# A nanobody against an archaeal Hsp20/alpha crystallin protein

The nanobody covers a surface made of a helical patch rich in phenylalanine and leucine, the loops beside it, and strands that mix isoleucines with basic side chains. This surface belongs to an Hsp20/alpha crystallin family protein from a Nitrososphaerales archaeon.

Target sequence: MGEDETIETIKEIGKRIERLAKDPLESSTFFEFLYDAEKKELVPLTHIHETYDELIVKFDLPCVRREDIDIKCTDEILTIKARMTKGCRLTPFHSSKELEFERYRKSIRLPVLVDTDNAVATFKNGVLEIRLPKRSHGSEVKME

Starting nanobody: EVQLVESGGGLVQAGGSLRLSCVASGIISSDDIMAWYRQPPGNERDWVATIMGERIAYADSVKGRFTVSRDNAKNTLYLQMNSLEPEDTATYYCWDYDFQIWGQGTLVTVSS

Here is the predicted structure of the unmutated complex.
Amino acid sequence: MGEDETIETIKEIGKRIERLAKDPLESSTFFEFLYDAEKKELVPLTHIHETYDELIVKFDLPCVRREDIDIKCTDEILTIKARMTKGCRLTPFHSSKELEFERYRKSIRLPVLVDTDNAVATFKNGVLEIRLPKRSHGSEVKME
Amino acid sequence: EVQLVESGGGLVQAGGSLRLSCVASGIISSDDIMAWYRQPPGNERDWVATIMGERIAYADSVKGRFTVSRDNAKNTLYLQMNSLEPEDTATYYCWDYDFQIWGQGTLVTVSS
């Protein structure tokens, strides 16, 4: 049971690494944009999806524990930081040198205003999902 | 939902110039990574250029001839293409990292 779960987790991490390497932008040049060597920071794979009621933001955070994720959100900006497990190596451009990433970092200007008080975050299988209810606009202005 | 729309493609003589535009329908962060790709007829999609903030990288085949710029106030990414060659004939696409979306493409045909 636990061994099978560990193997499945390793396979999921491997698939995410392969996506980073096989993306058409995953040339060695593109990876240089994702990695800040001075700060040892990595830009996570990000996906933003807008529904009628919500903005859903997903981050792929392999090698991260739930307790090491820091999420800050205003009604306009979402910022995540996440410390990586020591010794994790994520990119194929590390073909000749040992490089370590210390953390993920990403800030996003949101395409719509959101209600941060009702935001919900979940972390499962290395994916951080943040659901942000949209702020209502066009409320009726009462005459007094 | 954010969408990307390319424009500015067309027919041009070798040695000529074109400027492509990629307009986003929503706000895109200046820290977002955006890129230009191209797909020559009957071939795979090739990387052209990438921009993140002030950092820009180009494929060797276009370096010195193509210039990427971004106008954040207009949510627009540009590709200035100079000294065009018949080998530059392709459908040009813009791509956005945060949203993981492609535009519909704009066709550039360079005649000899």

All structures are computed, and every statement about binding is a prediction from scoring a modelled interface, not a measurement. Numbering runs sequentially along each chain and follows no antibody scheme.

At the start, the nanobody's CDR2 rests on target Phe33, CDR1 lies against target Arg109, and CDR3 stretches from target Leu25 and Phe30 to Ile48 and Pro111. Each variant is made from the baseline, the best design so far, and compared with it. All swaps are in the nanobody.

## CDR3, CDR1 and the target's strands

Phe99→Leu changes a CDR3 ring that sits against target Ile48 and Pro111. The variant is predicted to bind far worse and is dropped. It has no reliable pose to inspect, but leucine is also hydrophobic, so the site may depend on the size or flat face of the ring.

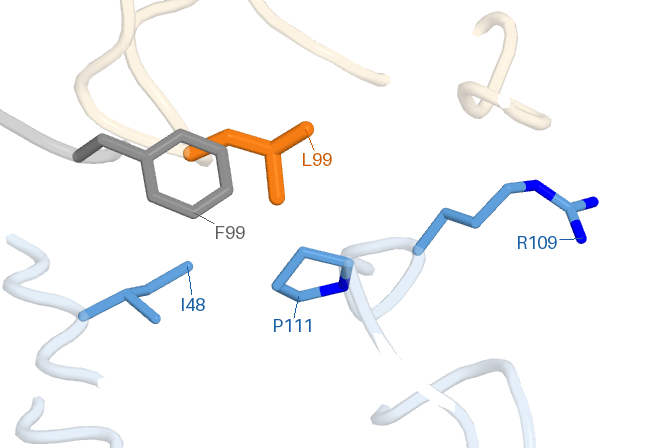
Phe99→Leu beside target Ile48, Arg109 and Pro111, with the old side chain in gray, the new one in orange and target residues in blue. Throughout, dashed lines are the polar contacts of just the one model drawn; only those that persist from model to model count as bonds in the text.

Asp32→Thr removes a CDR1 charge that only grazes target Lys106. The score is essentially unchanged, and the baseline keeps Asp32. Threonine finds no lasting contact, which suggests that neither short side chain contributes much here.

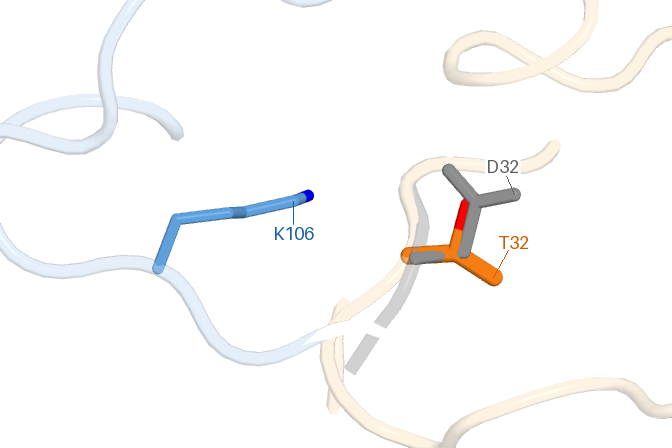
Asp32→Thr near target Lys106.

Ala57→Asp + Asp98→Thr + Phe99→Tyr alters CDR2 and CDR3 together. Binder Ala57 touches target Phe33, and binder Phe99 covers target Ile48 and Pro111. Binder Asp98 has a backbone-to-backbone hydrogen bond with target Ile48 and a salt bridge with target Lys106.

By the score, the combination is inferior and is set aside. Its placement is uncertain. Losing the salt bridge or putting a charge against an aromatic ring could each be costly, but the effects cannot be separated.

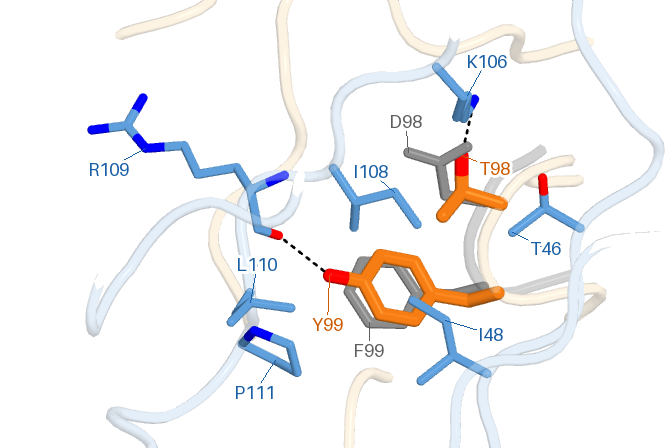
Asp98→Thr + Phe99→Tyr among target residues including Ile48, Lys106 and Pro111.

Ile33→Val + Met52→Ile + Phe99→His changes the residues that meet target Phe30, target Phe33 and the target's Ile48/Pro111 pair, respectively. Predicted binding is far worse, so the starting design remains the baseline. No dependable pose emerges. Shorter aliphatic side chains and a more polar ring may cover these hydrophobic spots less well, though no single swap can be blamed.

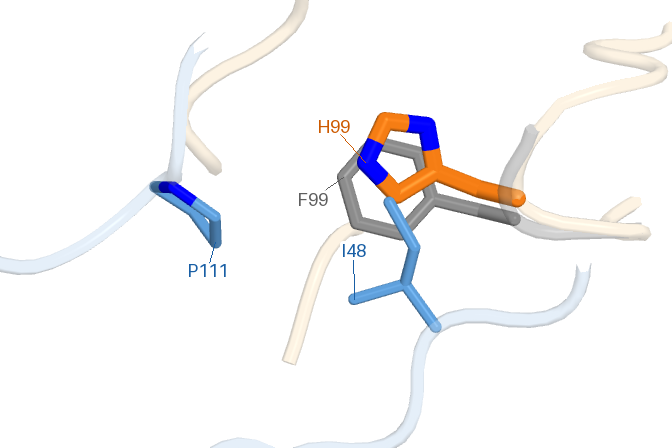
Phe99→His near target Ile48 and Pro111, with the variant overlaid on the earlier design's pose.

## Between the helical patch and the strands

Tyr97→Phe removes a hydroxyl from CDR3. The tyrosine lies against target Phe30, Leu34 and Leu45 and hydrogen-bonds to the backbone of target Pro44. This variant is far superior by the score and becomes the baseline.

The nanobody shifts, with its Phe97 against target Leu34 and Leu45 and its Asp98 now touching target Thr46. A hydroxyl must shed water to enter a hydrophobic site, and the lost hydrogen bond probably did not repay that cost. The changed seating may also contribute.

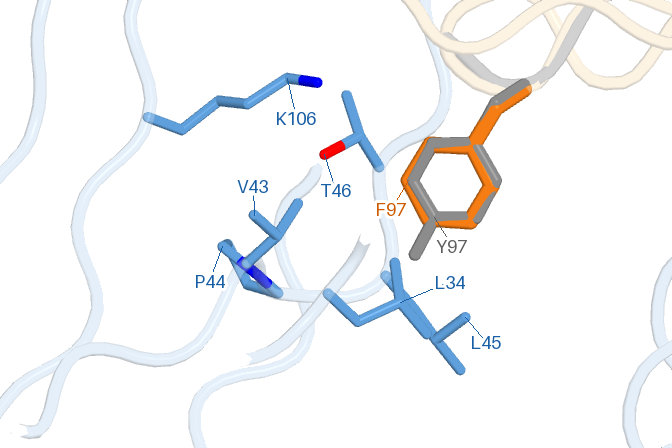
Tyr97→Phe near target Leu34, Pro44, Leu45 and Thr46, with the old binder overlaid on the new pose.

Ala57→Val + Asp98→Trp + Phe99→Leu again changes the binder's alanine on target Phe33 and its ring on target Ile48 and Pro111. It also replaces the aspartate that engages target Thr46, Ile48 and Lys106. The variant is predicted to bind far worse and is discarded. It cannot be placed with confidence. Leucine at 99 was already costly alone, and a bulky tryptophan unable to form the salt bridge may add to the penalty.

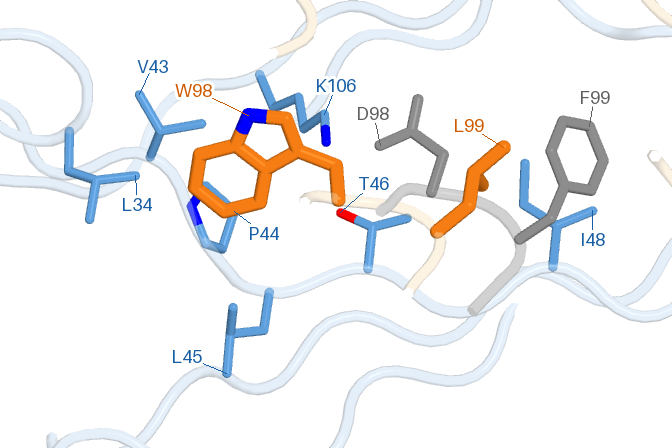
Asp98→Trp + Phe99→Leu among target residues including Thr46, Ile48 and Lys106.

## Around target Ile48, Arg109 and Phe33

Asp31→Ser changes a CDR1 residue with no stable partner on the target. The score stays about level, and the swap is not carried forward. Serine has no stable partner either. The pose shifts so that binder Glu1 and Ile27 reach target Glu50, but these contacts bring no evident net gain.

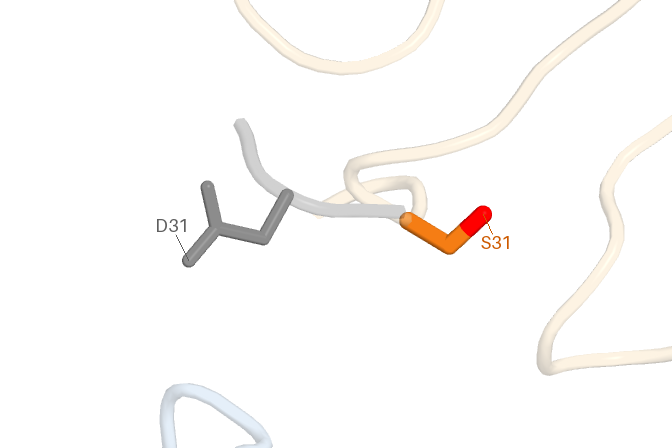
Asp31→Ser, with the old binder overlaid on the new pose and no target residue close enough to draw.

Phe99→Tyr, now on its own, adds a hydroxyl to the ring against target Ile48 and Pro111. The variant is predicted to bind better, and the baseline now carries Phe97 and Tyr99.

The tyrosine keeps the contact with target Ile48 but loses Pro111, so the contacts do not explain the gain. One reading is that this site suits a six-membered aromatic ring and has room for a hydroxyl. The earlier loss with Tyr99 may reflect its companion swaps or the different baseline.

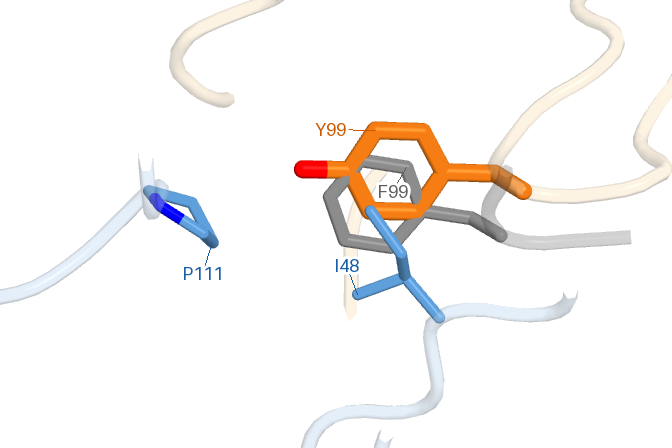
Phe99→Tyr beside target Ile48 and Pro111.

Ser29→Gly + Ile33→Leu + Ala57→Tyr spans CDR1 and CDR2. In this baseline, binder Ser29 hydrogen-bonds to the backbone of target Arg109, binder Ile33 meets target Phe33 and Leu34, and binder Ala57 also touches Phe33. The result is far inferior by the score and is not kept.

Gly29 holds no contact, Leu33 lies on target Phe30 and Phe33, and Tyr57 stays on target Phe33. Elsewhere, binder Trp47 leaves target Thr29 and binder Asp98 leaves target Thr46. A more flexible CDR1 or extra bulk over the helical patch could be disturbing the fit.

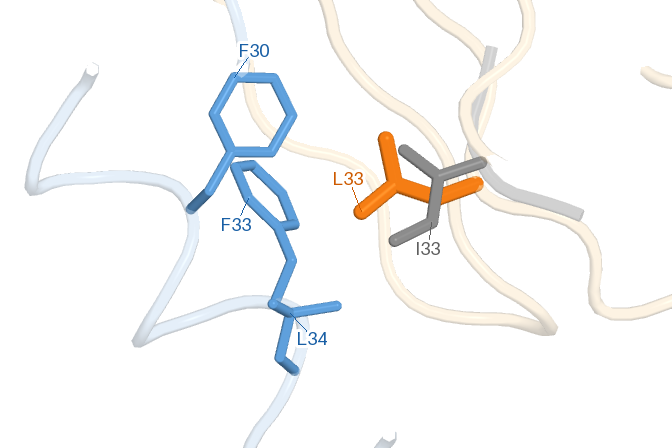
Ile33→Leu beside target Phe30, Phe33 and Leu34.

## Along target Lys106 to Pro111

Ser29→Asp puts a negative charge on the residue bonded to the backbone of target Arg109. Predicted binding is about the same, and the baseline retains serine. Aspartate preserves the hydrogen bond and also leans on the arginine, but forms no salt bridge, which may be why the charge adds little.

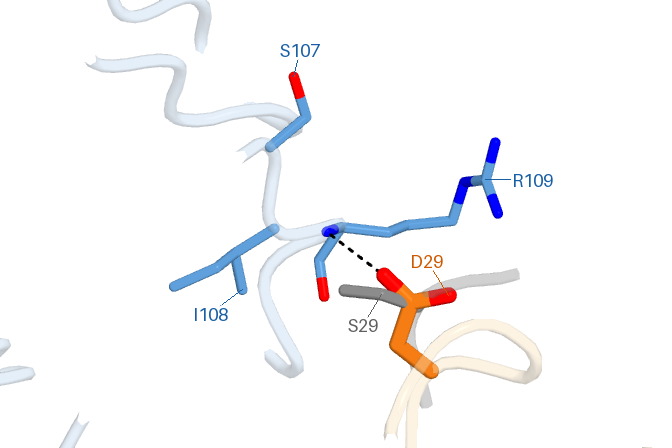
Ser29→Asp beside target Ser107, Ile108 and Arg109.

Asp31→Ser returns on the baseline containing Tyr99, where the aspartate still lacks a steady contact. The variant is inferior by the score and is dropped. Serine gains no partner, and binder Ser29 loses its hydrogen bond to the backbone of target Arg109. Position 31 may therefore act indirectly, through the shape of the loop.

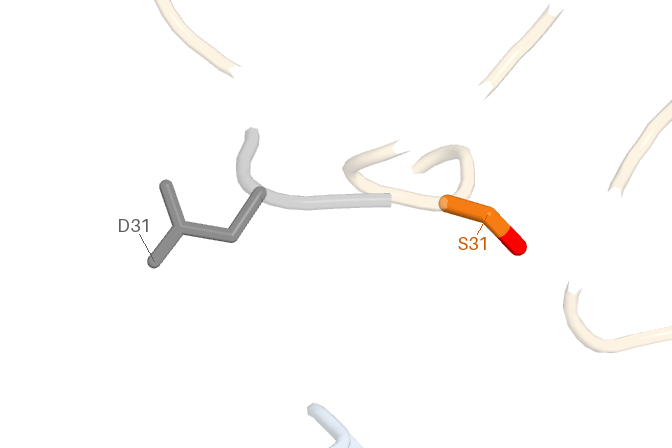
Asp31→Ser, with the old binder superimposed on the new pose and no target residue near enough to show.

Ser29→Asp + Asp31→Ser + Asp32→Tyr combines those two swaps with an aromatic at 32. Of the old residues, only Ser29 holds the target steadily, through the backbone of Arg109. The variant is predicted to bind better, and all three swaps enter the baseline.

In the shifted pose, binder Asp29 forms a salt bridge with target Arg109. Binder Ser31 and Tyr32 both touch target Ile108 and hydrogen-bond to the Arg109 backbone, and the tyrosine also covers target Ile48. Binder Asp98 trades its packing against target Thr46 and Ile48 for Ile108, binder Phe97 gains target Phe30, and binder Tyr37 bonds to the backbone of target Pro24.

Since the swaps at 29 and 31 did not help alone, the tyrosine plausibly seats the loop where its neighbors can engage. It is not tested alone, however, so the gain belongs to the set.

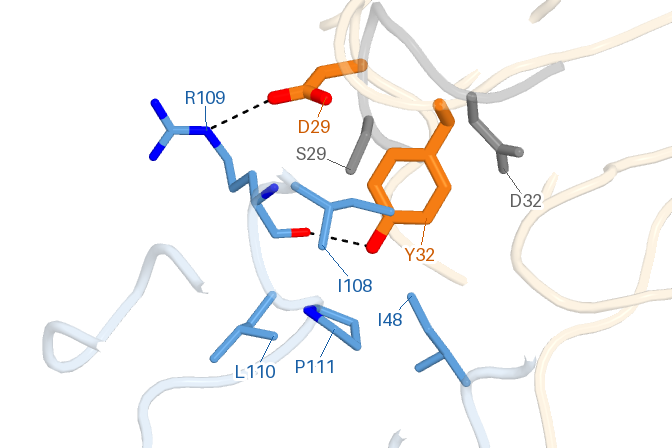
Asp32→Tyr + Ser29→Asp near target Ile48, Ile108, Arg109 and Pro111.

Tyr32→His puts a smaller, more polar ring in place of the one spanning target Ile48, Ile108 and the Arg109 backbone. The score marks it far inferior, so tyrosine stays. Histidine only brushes target Ile48. Farther away, binder Tyr37 and Trp95 lose target Pro24, while binder Tyr37 and Trp47 pick up target Glu26. Histidine seems too short and polar to cover the isoleucines and reach the backbone as well.

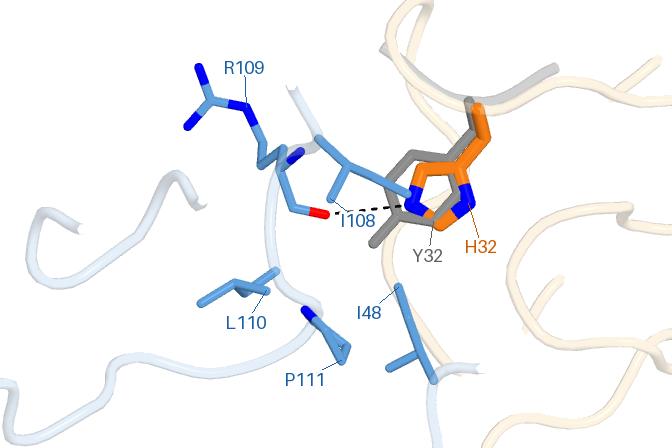
Tyr32→His beside target Ile48, Ile108 and Arg109.

Asp29→Tyr + Phe97→Tyr + Asp98→Val replaces the aspartates paired with target Arg109 and Lys106. It also restores the hydroxyl on the ring lying among target Leu25, Phe30, Leu34 and Leu45. This variant is predicted to bind far worse, and the baseline stands. Without a trustworthy pose the cause is uncertain, but neither salt bridge can survive, and tyrosine at 97 has already scored well below phenylalanine.

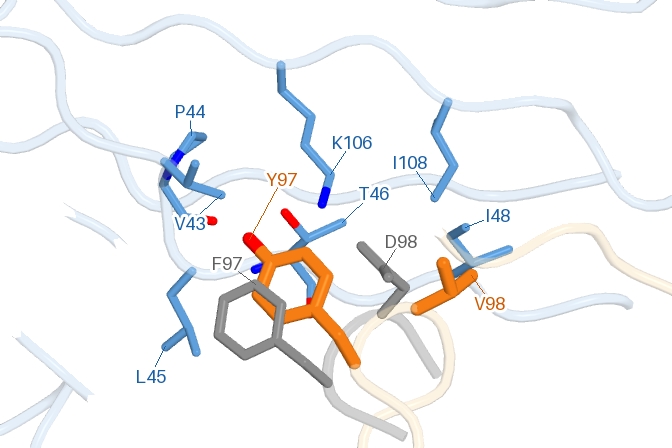
Phe97→Tyr + Asp98→Val near target Pro44, Leu45, Ile48 and Lys106, with the variant overlaid on the earlier design's pose.

Tyr32→Lys exchanges the ring on target Ile48 and Ile108 for a flexible, positively charged chain. It is far inferior by the score and is not adopted. Lysine makes no sustained contact, and the binder's CDR1 loosens: Ile27, Asp29 and Ser31 lose their packing against target Pro111, Arg109 and Ile108, respectively. Binder Asp98 regains packing against target Ile48, which does not compensate. A positive charge probably suits neither the isoleucines nor the nearby arginine.

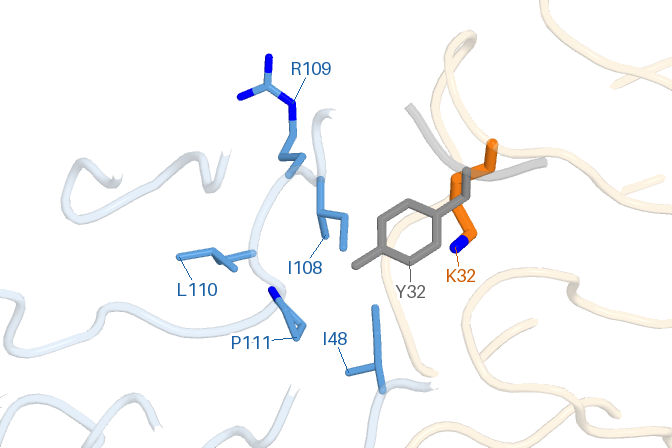
Tyr32→Lys beside target Ile48, Ile108, Arg109 and Pro111.

## The whole interface

The best design carries Ser29→Asp + Asp31→Ser + Asp32→Tyr + Tyr97→Phe + Phe99→Tyr. It is predicted to bind far better than the starting nanobody, and its interface is modelled with confidence.

Final nanobody: EVQLVESGGGLVQAGGSLRLSCVASGIIDSSYIMAWYRQPPGNERDWVATIMGERIAYADSVKGRFTVSRDNAKNTLYLQMNSLEPEDTATYYCWDFDYQIWGQGTLVTVSS

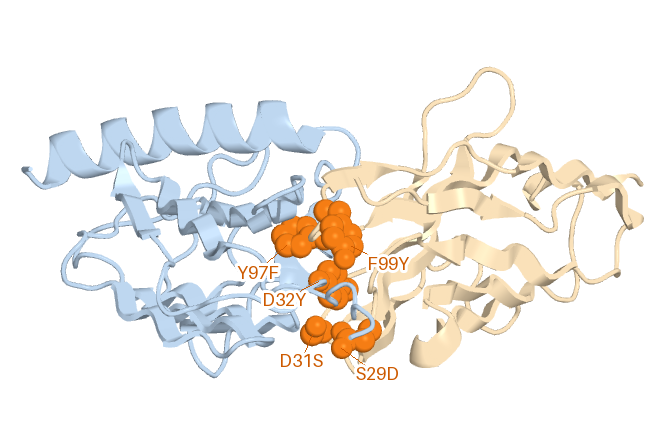
The final complex, with the target in pale blue, the binder in pale orange and the side chains that differ from the start as orange spheres.

The predictions favor three aromatic anchors on the binder, each suited to its site. Position 97 prefers phenylalanine to tyrosine among target Leu25, Phe30, Leu34 and Leu45. Position 99 does best with tyrosine against target Ile48. Position 32 favors a tyrosine that covers target Ile48 and Ile108 while bonding to the Arg109 backbone.

Around these anchors, the favored design pairs binder Asp29 with target Arg109 and binder Asp98 with target Lys106. Asp29 and Ser31 appear in an improved design only alongside Tyr32. The case for keeping binder Asp98, and binder Ile33, Met52 and Ala57 over target Phe30 and Phe33, is less direct because they change only in combinations.

The predictions argue against leucine at 99, a hydroxyl on the ring at 97, and histidine or lysine at 32. More tentatively, they discourage removing the acidic residues that face the target's basic side chains.